# Mutating an antibody against ribosomal protein uL22

The starting design is an antibody Fv that sits against a largely helical face of uL22, a protein of the bacterial large ribosomal subunit. Every structure and outcome here is computed, and nothing has been measured.

Target: MEARAYLRNARIAPRKVQIVLDLIRNKPVDIALATLELTPKAASPMVAKLLKSAMANAENNHNMNKDDLYVSECFVCPGPIMKRVMPRAQGRAFRILKRTSHITLVVKEKE

Starting design: VH: EVQLVESGGGLVKPGGSLKLSCAASGFTISDYDMSWVRQTPEKRLELVAHIYSHNGRTYYPDTVKGRFTISRDNAKNTLYLQMSSLKSEDTAMYYCTRWMEYYRVFEYWGQGTTLTVSS VL: DIVMTQSHKFMSTSVGDRVSITCKASQDIGYGLAWYQQRPGQSPKLLIYSARKRATGVPDRFTGSGSGTDFTFTISSVQAEDLAVYYCQQFYSRSSTFGGGTKLEIK

Predicted structure:
């Protein structure tokens, strides 16, 4: 069977998340964690935390063997665009757009 | 403090049997993946048995499958290796080990206990 | 099985020197590699995991590098207590195979 973990409204652009997800798809979870911890991308720490959550869900809620887990699916969808006002010196401010992401990790046991 | 203390090694004739023990302290053995790793006289290291913490499933390489059995007694906080049909190739120092969290690496090792299989 | 090869069984060095030990996997294992030190008369000790990360309490002079099939363990400034056999180990598969070991001799 499978176990899932979700992160909604992550404050990072979906394209930046996708690059990291492509590195871990179909890998054993401990290889995926090693890859994430060594990948100096902004999304790497949040994806690693999410992967640990999926592993915990597999054990606690689905009675799976966490030691044989692999990343069977992983994907990102665009979340809401956050509009921010950034103050500047000299009293000026401007509006910027911050993209967000909805991230899903799915793990399954190997044979 | 994590400690692993192996015992039960000795001299055994080919075809014989022996049970090794590993007393664990500083942690609960049912919470961690644990293994037996042996070191041959040629100083080669080999995984010989593994027990998964979550469900107690086991793994054995083909060289010992059917002859070795890893088990644990959670009440005594003790890991075991039951060995049977022993061969001269099984002569080694046997280490009890505990895996690192999240990784299949051997973080803690005992001092080892020696098995000699000789006629 | 994934075969781990350490091409040098012995290496000689001097205190203060930089030394590198290599390990080659028979297939791509990503970062699924660990390094162990075994001093004379002692049990193996984990030094490096995930190819490049130091275990807790391991001095900065010990580093790991590489990914895929080719891995290197480096001691930046050898100390007398670094006399040991060094083993690589893959954790890509559950068989957890080790390299044959490289004995570092200090002159």
């Amino acid at each position: 069977m499978e176990a899932r973990a979700y992160l909604r409204n992550a404050r990072i652009a979906p394209r930046k998340v996708q690059i990291v997800l492509d590195l871990i798809r179909n890998k054993p979870v401990d290889i995926a964690l090693a890859t994430l911890e060594l990948t100096p991308k902004a999304a790497s720490p949040m994806v690693a935390k999410l992967l640990k959550s999926a592993m915990a869900n597999a054990e606690n809620n689905h009675n799976m063997n966490k030691d044989d887990l692999y990343v069977s699916e992983c994907f990102v969808c665009p979340g809401p665009i956050m509009k921010r006002v950034m103050p500047r010196a000299q009293g000026r401010a401007f509006r910027i757009l911050k993209r967000t992401s909805h991230i899903t990790l799915v793990v399954k046991e190997k044979e | 403090e994590v400690q692993l203390v192996e015992s039960g090694g000795g001299l055994v004739k080919p075809g014989g049997s022996l049970k090794l023990s590993c007393a664990a302290s500083g942690f609960t053995i049912s919470d961690y993946d644990m293994s037996w790793v042996r070191q041959t006289p040629e100083k080669r290291l080999e995984l010989v048995a593994h027990i998964y913490s979550h469900n107690g499933r086991t793994y054995y390489p083909d060289t010992v499958k059917g002859r070795f059995t890893i088990s644990r007694d959670n009440a005594k906080n003790t890991l075991y290796l039951q060995m049977s049909s022993l061969k001269s190739e099984d002569t080694a120092m046997y280490y009890c080990t505990r895996w690192m969290e999240y990784y299949r690496v051997f973080e803690y090792w005992g001092q080892g206990t020696t098995l000699t299989v000789s006629s | 099985d994934i075969v781990m090869t350490q091409s040098h069984k012995f290496m000689s060095t001097s205190v203060g020197d930089r030394v590198s030990i290599t390990c080659k996997a028979s297939q791509d294992i990503g970062y699924g590699l660990a390094w162990y030190q075994q001093r004379p008369g002692q049990s193996p000790k984990l030094l490096i995991y995930s190819a490049r990360k130091r275990a807790t309490g391991v001095p900065d002079r010990f580093t790991g590098s590489g990914s895929g099939t080719d891995f290197t363990f480096t001691i930046s400034s050898v100390q007398a207590e670094d006399l040991a056999v060094y083993y690589c180990q893959q954790f890509y598969s559950r068989s957890s195979t080790f390299g044959g070991g490289t004995k570092l001799e200090i002159k």

Numbering runs sequentially along each chain. Antibody residues are labelled heavy-chain or light-chain, and all others belong to the target.

The light chain and the heavy-chain CDR-H3 loop cover the target helix from Asp30 to Leu38, with CDR-H3 also reaching Lys52 and Met55. CDR-H2 lies over Glu59 and the polar stretch from Asn63 to Asp67. Each mutant is made from the running best and compared with it, beginning with this design.

## Heavy-chain H54F / light-chain Y31K

Heavy-chain His54 rests against Glu59, Asn63 and Met64 and hydrogen-bonds to the Met64 backbone. Light-chain Tyr31 covers Thr35 and Leu38. H54F/Y31K: keep or toss?

Prediction: Toss; binding worsens sharply.

The mutant has no reliable placement on the target. Phenylalanine cannot make histidine's hydrogen bond, and lysine lacks tyrosine's flat face, so either mutation could be responsible.

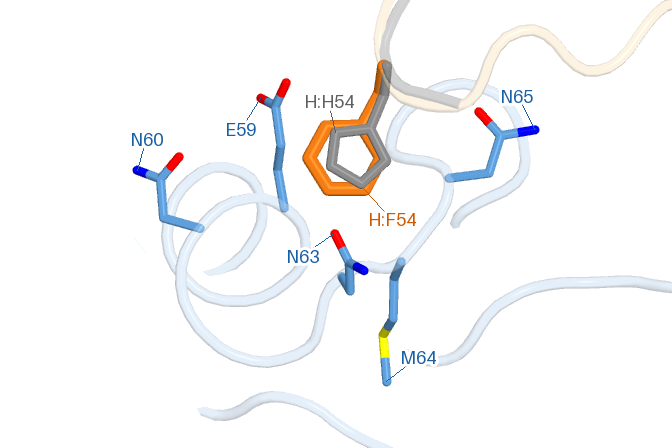
Heavy-chain H54F, overlaid on the earlier pose near Glu59, Asn63 and Met64, with the old side chain gray, the new one orange and target residues blue. Here and below, any dashes link polar atoms that lie close in one sampled model; some don't hold up in repeat predictions, and the text doesn't count them.

## Light-chain Y31G

Here light-chain Tyr31, the ring over Thr35 and Leu38, changes alone. Would swapping the running best for Y31G improve our hit?

Prediction: No, it is a large setback.

No dependable pose emerges. Glycine removes the side chain and loosens the backbone, which suggests that the ring's packing on the helix helps anchor the antibody.

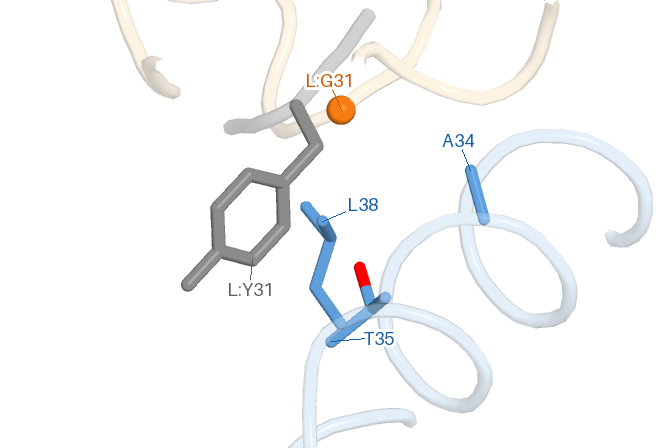
Light-chain Y31G beside Ala34, Thr35 and Leu38.

## Light-chain S50M

The small light-chain Ser50 sits against Ala34. Does S50M improve binding?

Prediction: No, it's roughly neutral.

Methionine touches both Ala34 and Glu37, but light-chain Arg52 loses contact with Leu38. The gain and loss may cancel, and the serine stays.

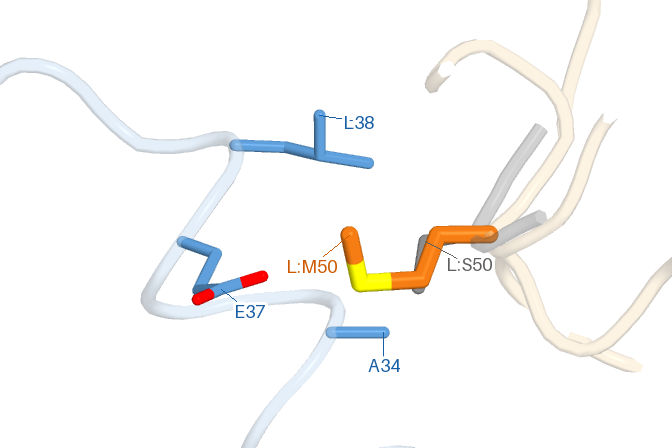
Light-chain S50M with Ala34, Glu37 and Leu38.

## Heavy-chain R57G / light-chain S50R

Heavy-chain Arg57 forms a salt bridge with Glu109, while light-chain Ser50 touches Ala34. Is R57G/S50R one to keep or toss?

Prediction: Toss; binding is much worse.

The complex is too uncertain to read contacts from. Glycine may make CDR-H2 too flexible, or the new arginine may sit poorly beside the positively charged light-chain Arg52 and Lys53.

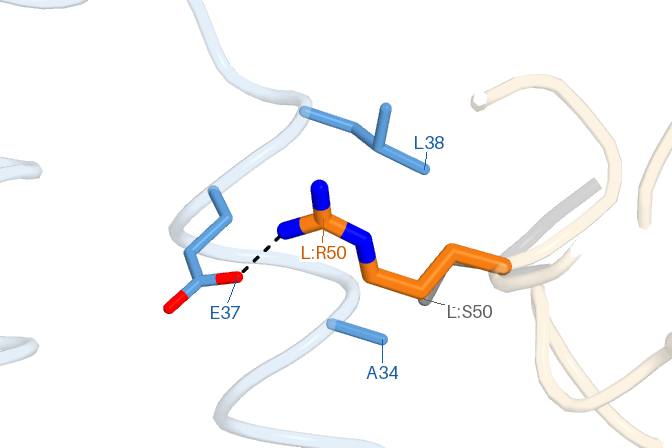
Light-chain S50R near Ala34, Glu37 and Leu38.

## Heavy-chain Y102N / light-chain R52V

Heavy-chain Tyr102 lies across Leu33, Lys52 and Met55, and light-chain Arg52 leans on Leu38. Would moving to Y102N/R52V give us a better hit?

Prediction: No, a major setback.

The antibody finds no convincing position. Small, polar asparagine seems a poor replacement for a ring on a mostly greasy patch, although the shorter valine could also contribute.

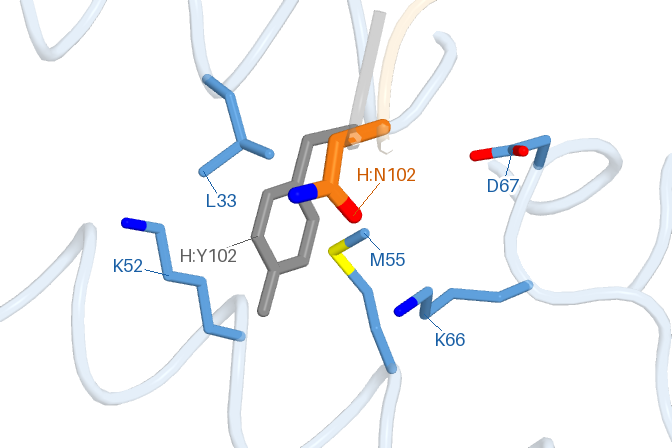
Heavy-chain Y102N with Leu33, Lys52 and Met55.

## Heavy-chain Y52K/R104H

Heavy-chain Tyr52 contacts Asn65 and Asp67, and heavy-chain Arg104 pairs with Asp30. Does Y52K/R104H improve binding?

Prediction: No, it makes binding far worse.

There is no trustworthy pose. Histidine is shorter than arginine and usually uncharged, so losing the Asp30 salt bridge is a plausible cause, but the lysine's effect cannot be separated out.

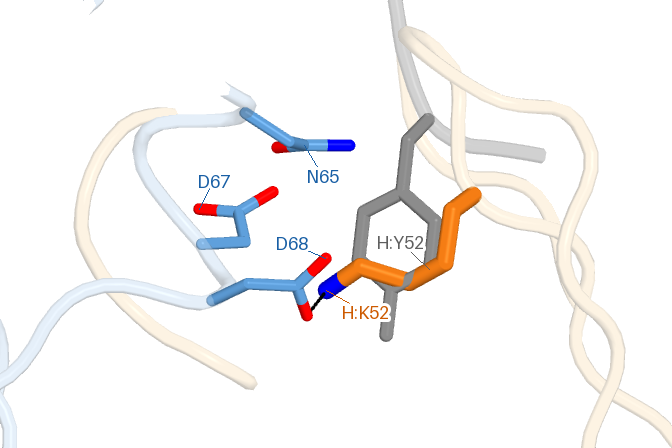
Heavy-chain Y52K beside Asn65, Asp67 and Asp68.

## Heavy-chain H54Y

Heavy-chain His54, nestled against Glu59, Asn63 and Met64, now changes by itself. H54Y: keep or toss?

Prediction: Toss; binding falls steeply.

The mutant fails to settle on the target. Both tyrosine and phenylalanine are larger than histidine, so this spot may lack room for a six-membered ring.

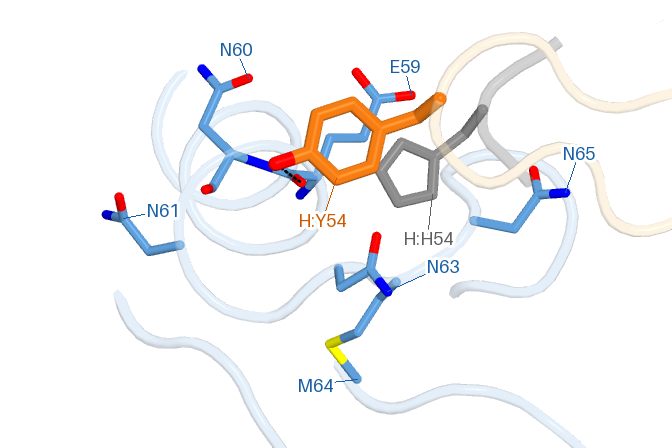
Heavy-chain H54Y among Glu59, Asn60, Asn63 and Met64.

## Light-chain S50V/F91Y

Light-chain Ser50 meets Ala34, and light-chain Phe91 presses on Asp30 and Ile31. Would S50V/F91Y be an improvement on the running best?

Prediction: No, a setback.

Its placement is uncertain. Valine branches close to the backbone and may fit less easily than flexible methionine, or tyrosine's added hydroxyl may crowd the helix.

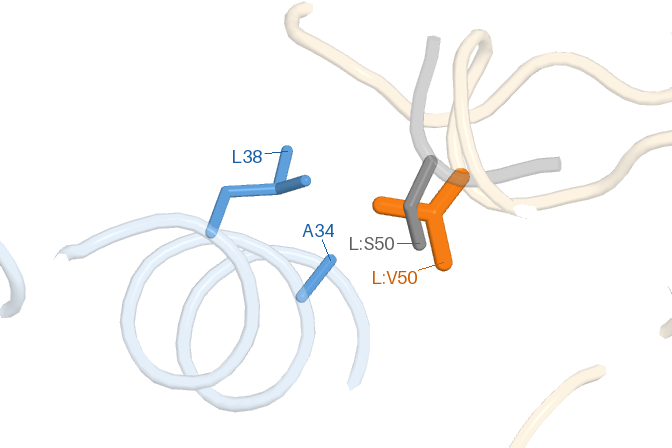
Light-chain S50V near Ala34 and Leu38.

## Heavy-chain Y103F / light-chain K53L

Heavy-chain Tyr103 covers Leu33 and Ala34 and hydrogen-bonds to Glu37, which also forms a salt bridge with light-chain Lys53. Does Y103F/K53L improve binding?

Prediction: No, it comes out about even.

Phenylalanine contacts Asp30, Leu33 and Ala34, while leucine lies against Glu37 and Leu38. Both polar links to Glu37 disappear, so they seem dispensable, at least when packing replaces them. The starting design remains the running best.

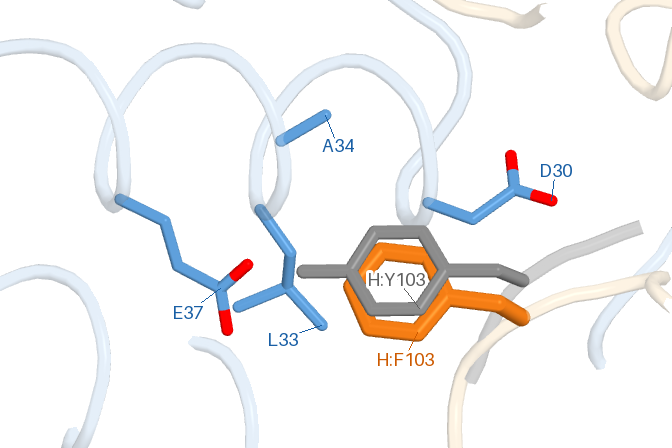
Heavy-chain Y103F with Asp30, Leu33, Ala34 and Glu37.

## Light-chain G32L

Light-chain Gly32 only grazes Ile31. G32L: keep or toss?

Prediction: Toss; binding worsens.

No clear pose is found. Leucine might seem a natural partner for isoleucine, but a glycine this close to the target probably marks a spot with little room for a side chain.

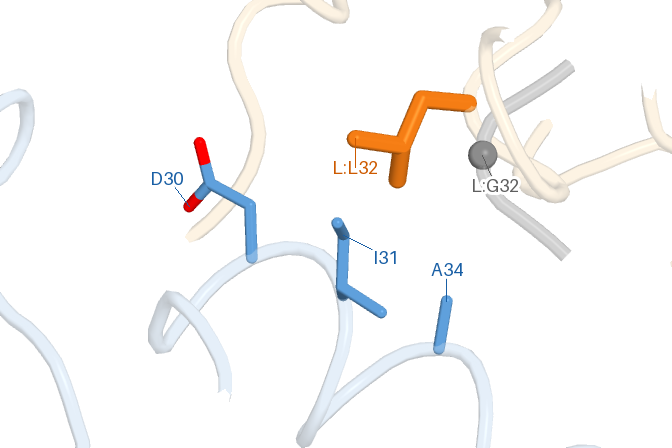
Light-chain G32L beside Asp30, Ile31 and Ala34.

## Heavy-chain H54V/R57H

Heavy-chain His54 packs against Glu59, Asn63 and Met64, with a hydrogen bond to the Met64 backbone, and heavy-chain Arg57 pairs with Glu109. Would swapping in H54V/R57H improve our hit?

Prediction: Yes, an improvement.

Valine keeps contact with Glu59 and Asn63, and the new histidine just brushes Asn65. The hydrogen bond and the Glu109 salt bridge go, while heavy-chain Arg104 gains a salt bridge with Asp67. Compact valine may let the loop settle where larger rings could not, though neither mutation can be credited alone. Both enter the running best.

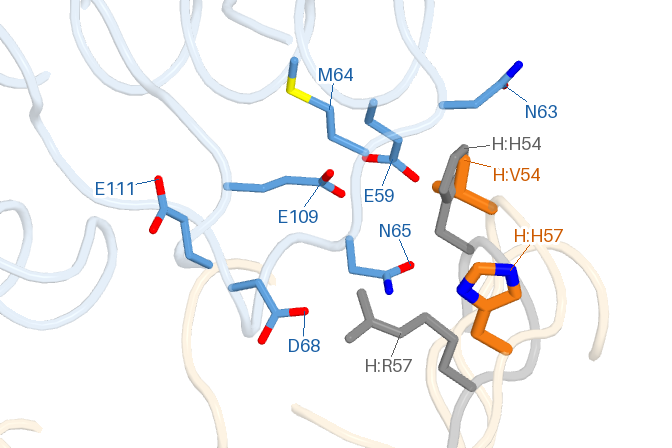
Heavy-chain H54V/R57H with Glu59, Asn63, Met64, Asn65 and Glu109.

## Heavy-chain W99R/Y103F

Heavy-chain Trp99 makes no lasting target contact. Heavy-chain Tyr103 now touches Asp30, Leu33 and Ala34 and hydrogen-bonds to Glu37. Does W99R/Y103F improve binding?

Prediction: Yes, by a wide margin.

Heavy-chain Arg99 forms a salt bridge with Asp67, as heavy-chain Arg104 gives up its own. Phenylalanine keeps the ring's packing without the hydrogen bond. In CDR-H2, heavy-chain Asn55 trades a hydrogen bond to Asn65 for one to the Met64 backbone, and heavy-chain Val54 leaves Asn63.

Y103F appeared earlier in a neutral pair, so the new charge pairing is the likelier cause, though W99R is not tested alone. Both mutations are carried forward.

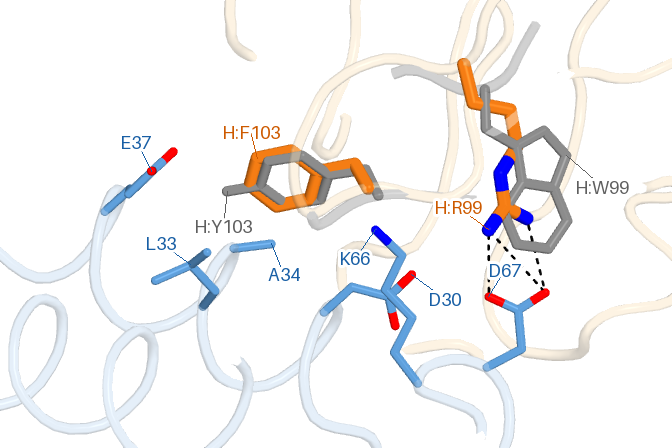
Heavy-chain W99R/Y103F with Asp30, Leu33, Ala34, Glu37, Lys66 and Asp67.

## Light-chain I29L/R94I

Light-chain Ile29 has only glancing contact with Ile31. Light-chain Arg94 lies against Asp67 and forms a salt bridge with Asp68. I29L/R94I: keep or toss?

Prediction: Toss; binding weakens.

Leucine skims Ile31 just as before. The new isoleucine still touches Asp67 but cannot pair with Asp68, which probably explains the decline, even though heavy-chain Asn55 regains its hydrogen bond to Asn65.

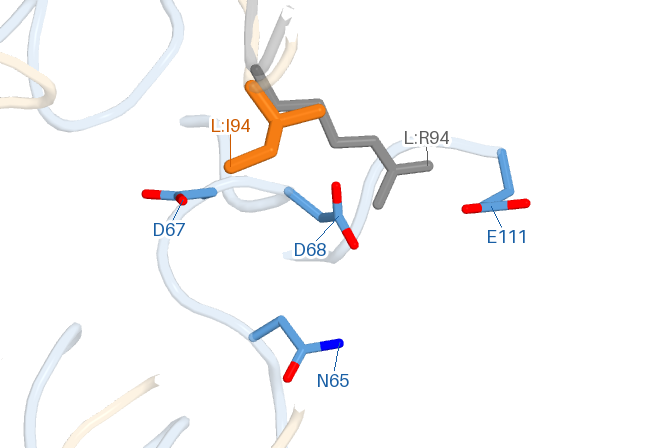
Light-chain R94I near Asn65, Asp67 and Asp68.

## Heavy-chain Y52S

Heavy-chain Tyr52 rests on Asn65 and Asp67 and now hydrogen-bonds to Asp67. Would trading the running best for Y52S improve our hit?

Prediction: Yes, a step up.

Serine makes no steady contact of its own. However, heavy-chain His50 gains a hydrogen bond to Asp67, and heavy-chain Asn55 gains one to the Glu59 backbone. Removing the ring seems to let these neighbours approach, which long-chained lysine may not have allowed. Heavy-chain Asp33 also draws near Asp67, an unfavorable meeting of like charges that is apparently outweighed. Y52S joins the running best.

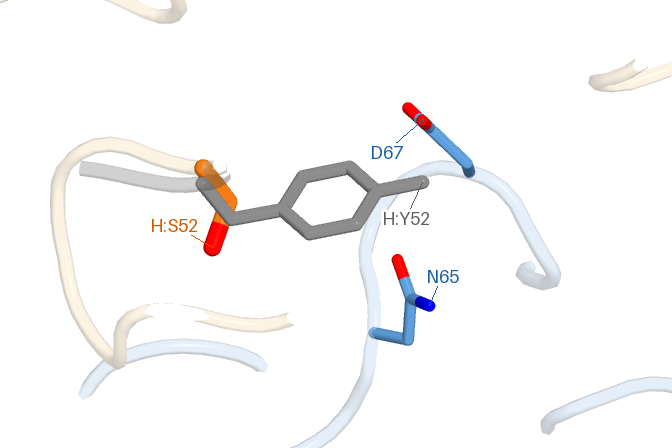
Heavy-chain Y52S beside Asn65 and Asp67.

## Heavy-chain H57F

Heavy-chain His57 now hydrogen-bonds to the Asn63 backbone and touches Asn65. Does H57F improve binding?

Prediction: No, it makes little difference.

Phenylalanine spreads across Asn63, Met64 and Asn65, and the broader packing may offset the lost hydrogen bond. The histidine stays.

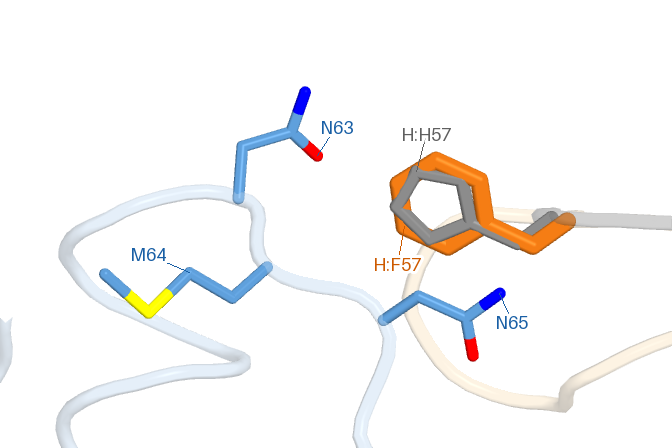
Heavy-chain H57F with Asn63, Met64 and Asn65.

## Heavy-chain R99Y / light-chain S95N

Heavy-chain Arg99 pairs with Asp67 while sitting near the like-charged Lys66. Light-chain Ser95 has no persistent target contact. R99Y/S95N: keep or toss?

Prediction: Toss; binding drops sharply.

Neither new residue engages the target. Heavy-chain Asn55 loses its bond to the Glu59 backbone, and heavy-chain Asp33 comes close to that glutamate's negative charge. The missing Asp67 salt bridge is the leading suspect.

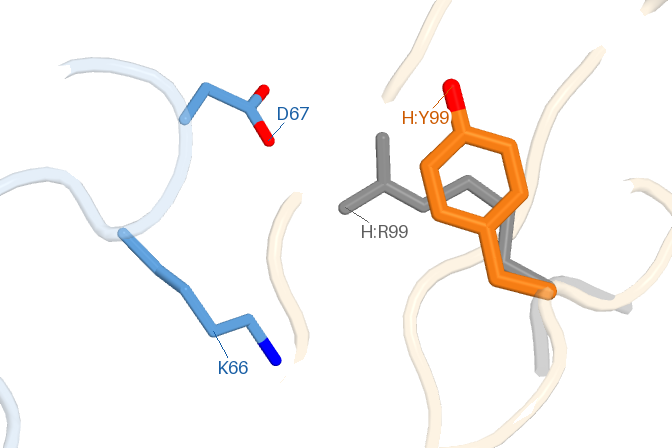
Heavy-chain R99Y, from the R99Y/S95N mutant, near Lys66 and Asp67.

## Heavy-chain H50A/R99Y

Heavy-chain His50 and Arg99 both hold Asp67, by a hydrogen bond and a salt bridge respectively. Would H50A/R99Y make a better hit than the running best?

Prediction: No, a severe setback.

Neither replacement keeps hold of the target. Heavy-chain Arg104 picks up a salt bridge with Asp67, but heavy-chain Tyr102 slips off Met55 and heavy-chain Asn55 leaves the Glu59 backbone. Two different mutants carrying R99Y fare much worse, strengthening the case that the arginine matters.

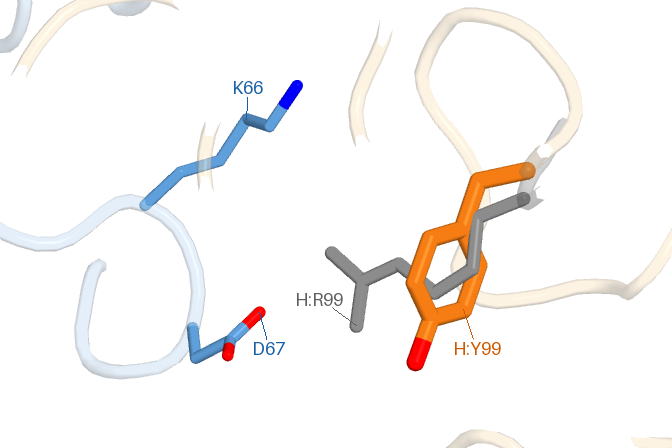
Heavy-chain R99Y, from the H50A/R99Y mutant, near Lys66 and Asp67.

## The resulting design

The best design carries heavy-chain Y52S/H54V/R57H/W99R/Y103F and an unchanged light chain. It has a confidently modelled interface and is predicted to bind far better than the start.

Final design: VH: EVQLVESGGGLVKPGGSLKLSCAASGFTISDYDMSWVRQTPEKRLELVAHISSVNGHTYYPDTVKGRFTISRDNAKNTLYLQMSSLKSEDTAMYYCTRRMEYFRVFEYWGQGTTLTVSS VL: DIVMTQSHKFMSTSVGDRVSITCKASQDIGYGLAWYQQRPGQSPKLLIYSARKRATGVPDRFTGSGSGTDFTFTISSVQAEDLAVYYCQQFYSRSSTFGGGTKLEIK

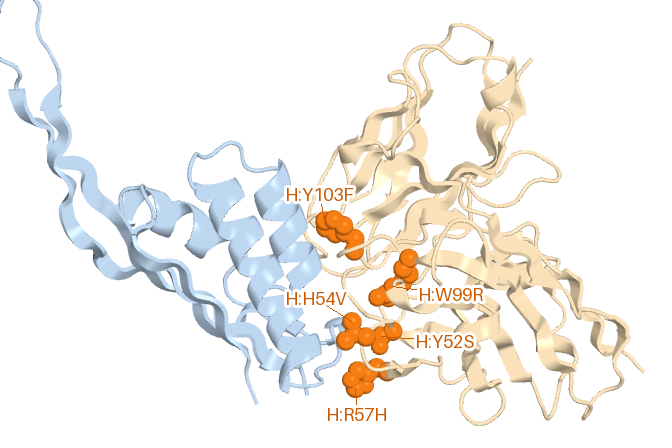
The whole final complex, with the target pale blue, the antibody pale orange and the side chains that differ from the start as orange spheres.

## What uL22 wants from a binder

The predictions favor aromatic rings over the target's helices: light-chain Tyr31 on Thr35 and Leu38, light-chain Phe91 and Tyr92 on Ile31, heavy-chain Phe103 on Leu33 and Ala34, and heavy-chain Tyr102 on Leu33, Lys52 and Met55.

They also favor arginines facing the aspartates, with heavy-chain Arg104 at Asp30, heavy-chain Arg99 at Asp67 and light-chain Arg94 at Asp68. Heavy-chain His50 adds a hydrogen bond to Asp67, and heavy-chain Asp33 pairs with Lys66. Salt bridges to Glu37 and Glu109 look expendable.

Along the stretch from Glu59 to Asn65, compact residues at heavy-chain positions 52 and 54 fare best, apparently letting heavy-chain Asn55 reach the target's backbone. Heavy-chain position 57 accepts histidine or phenylalanine.

The changes to avoid, on these predictions, are large rings at heavy-chain position 54, bulk at light-chain position 32, stripping the ring from light-chain Tyr31, and removing the arginines that meet the aspartates.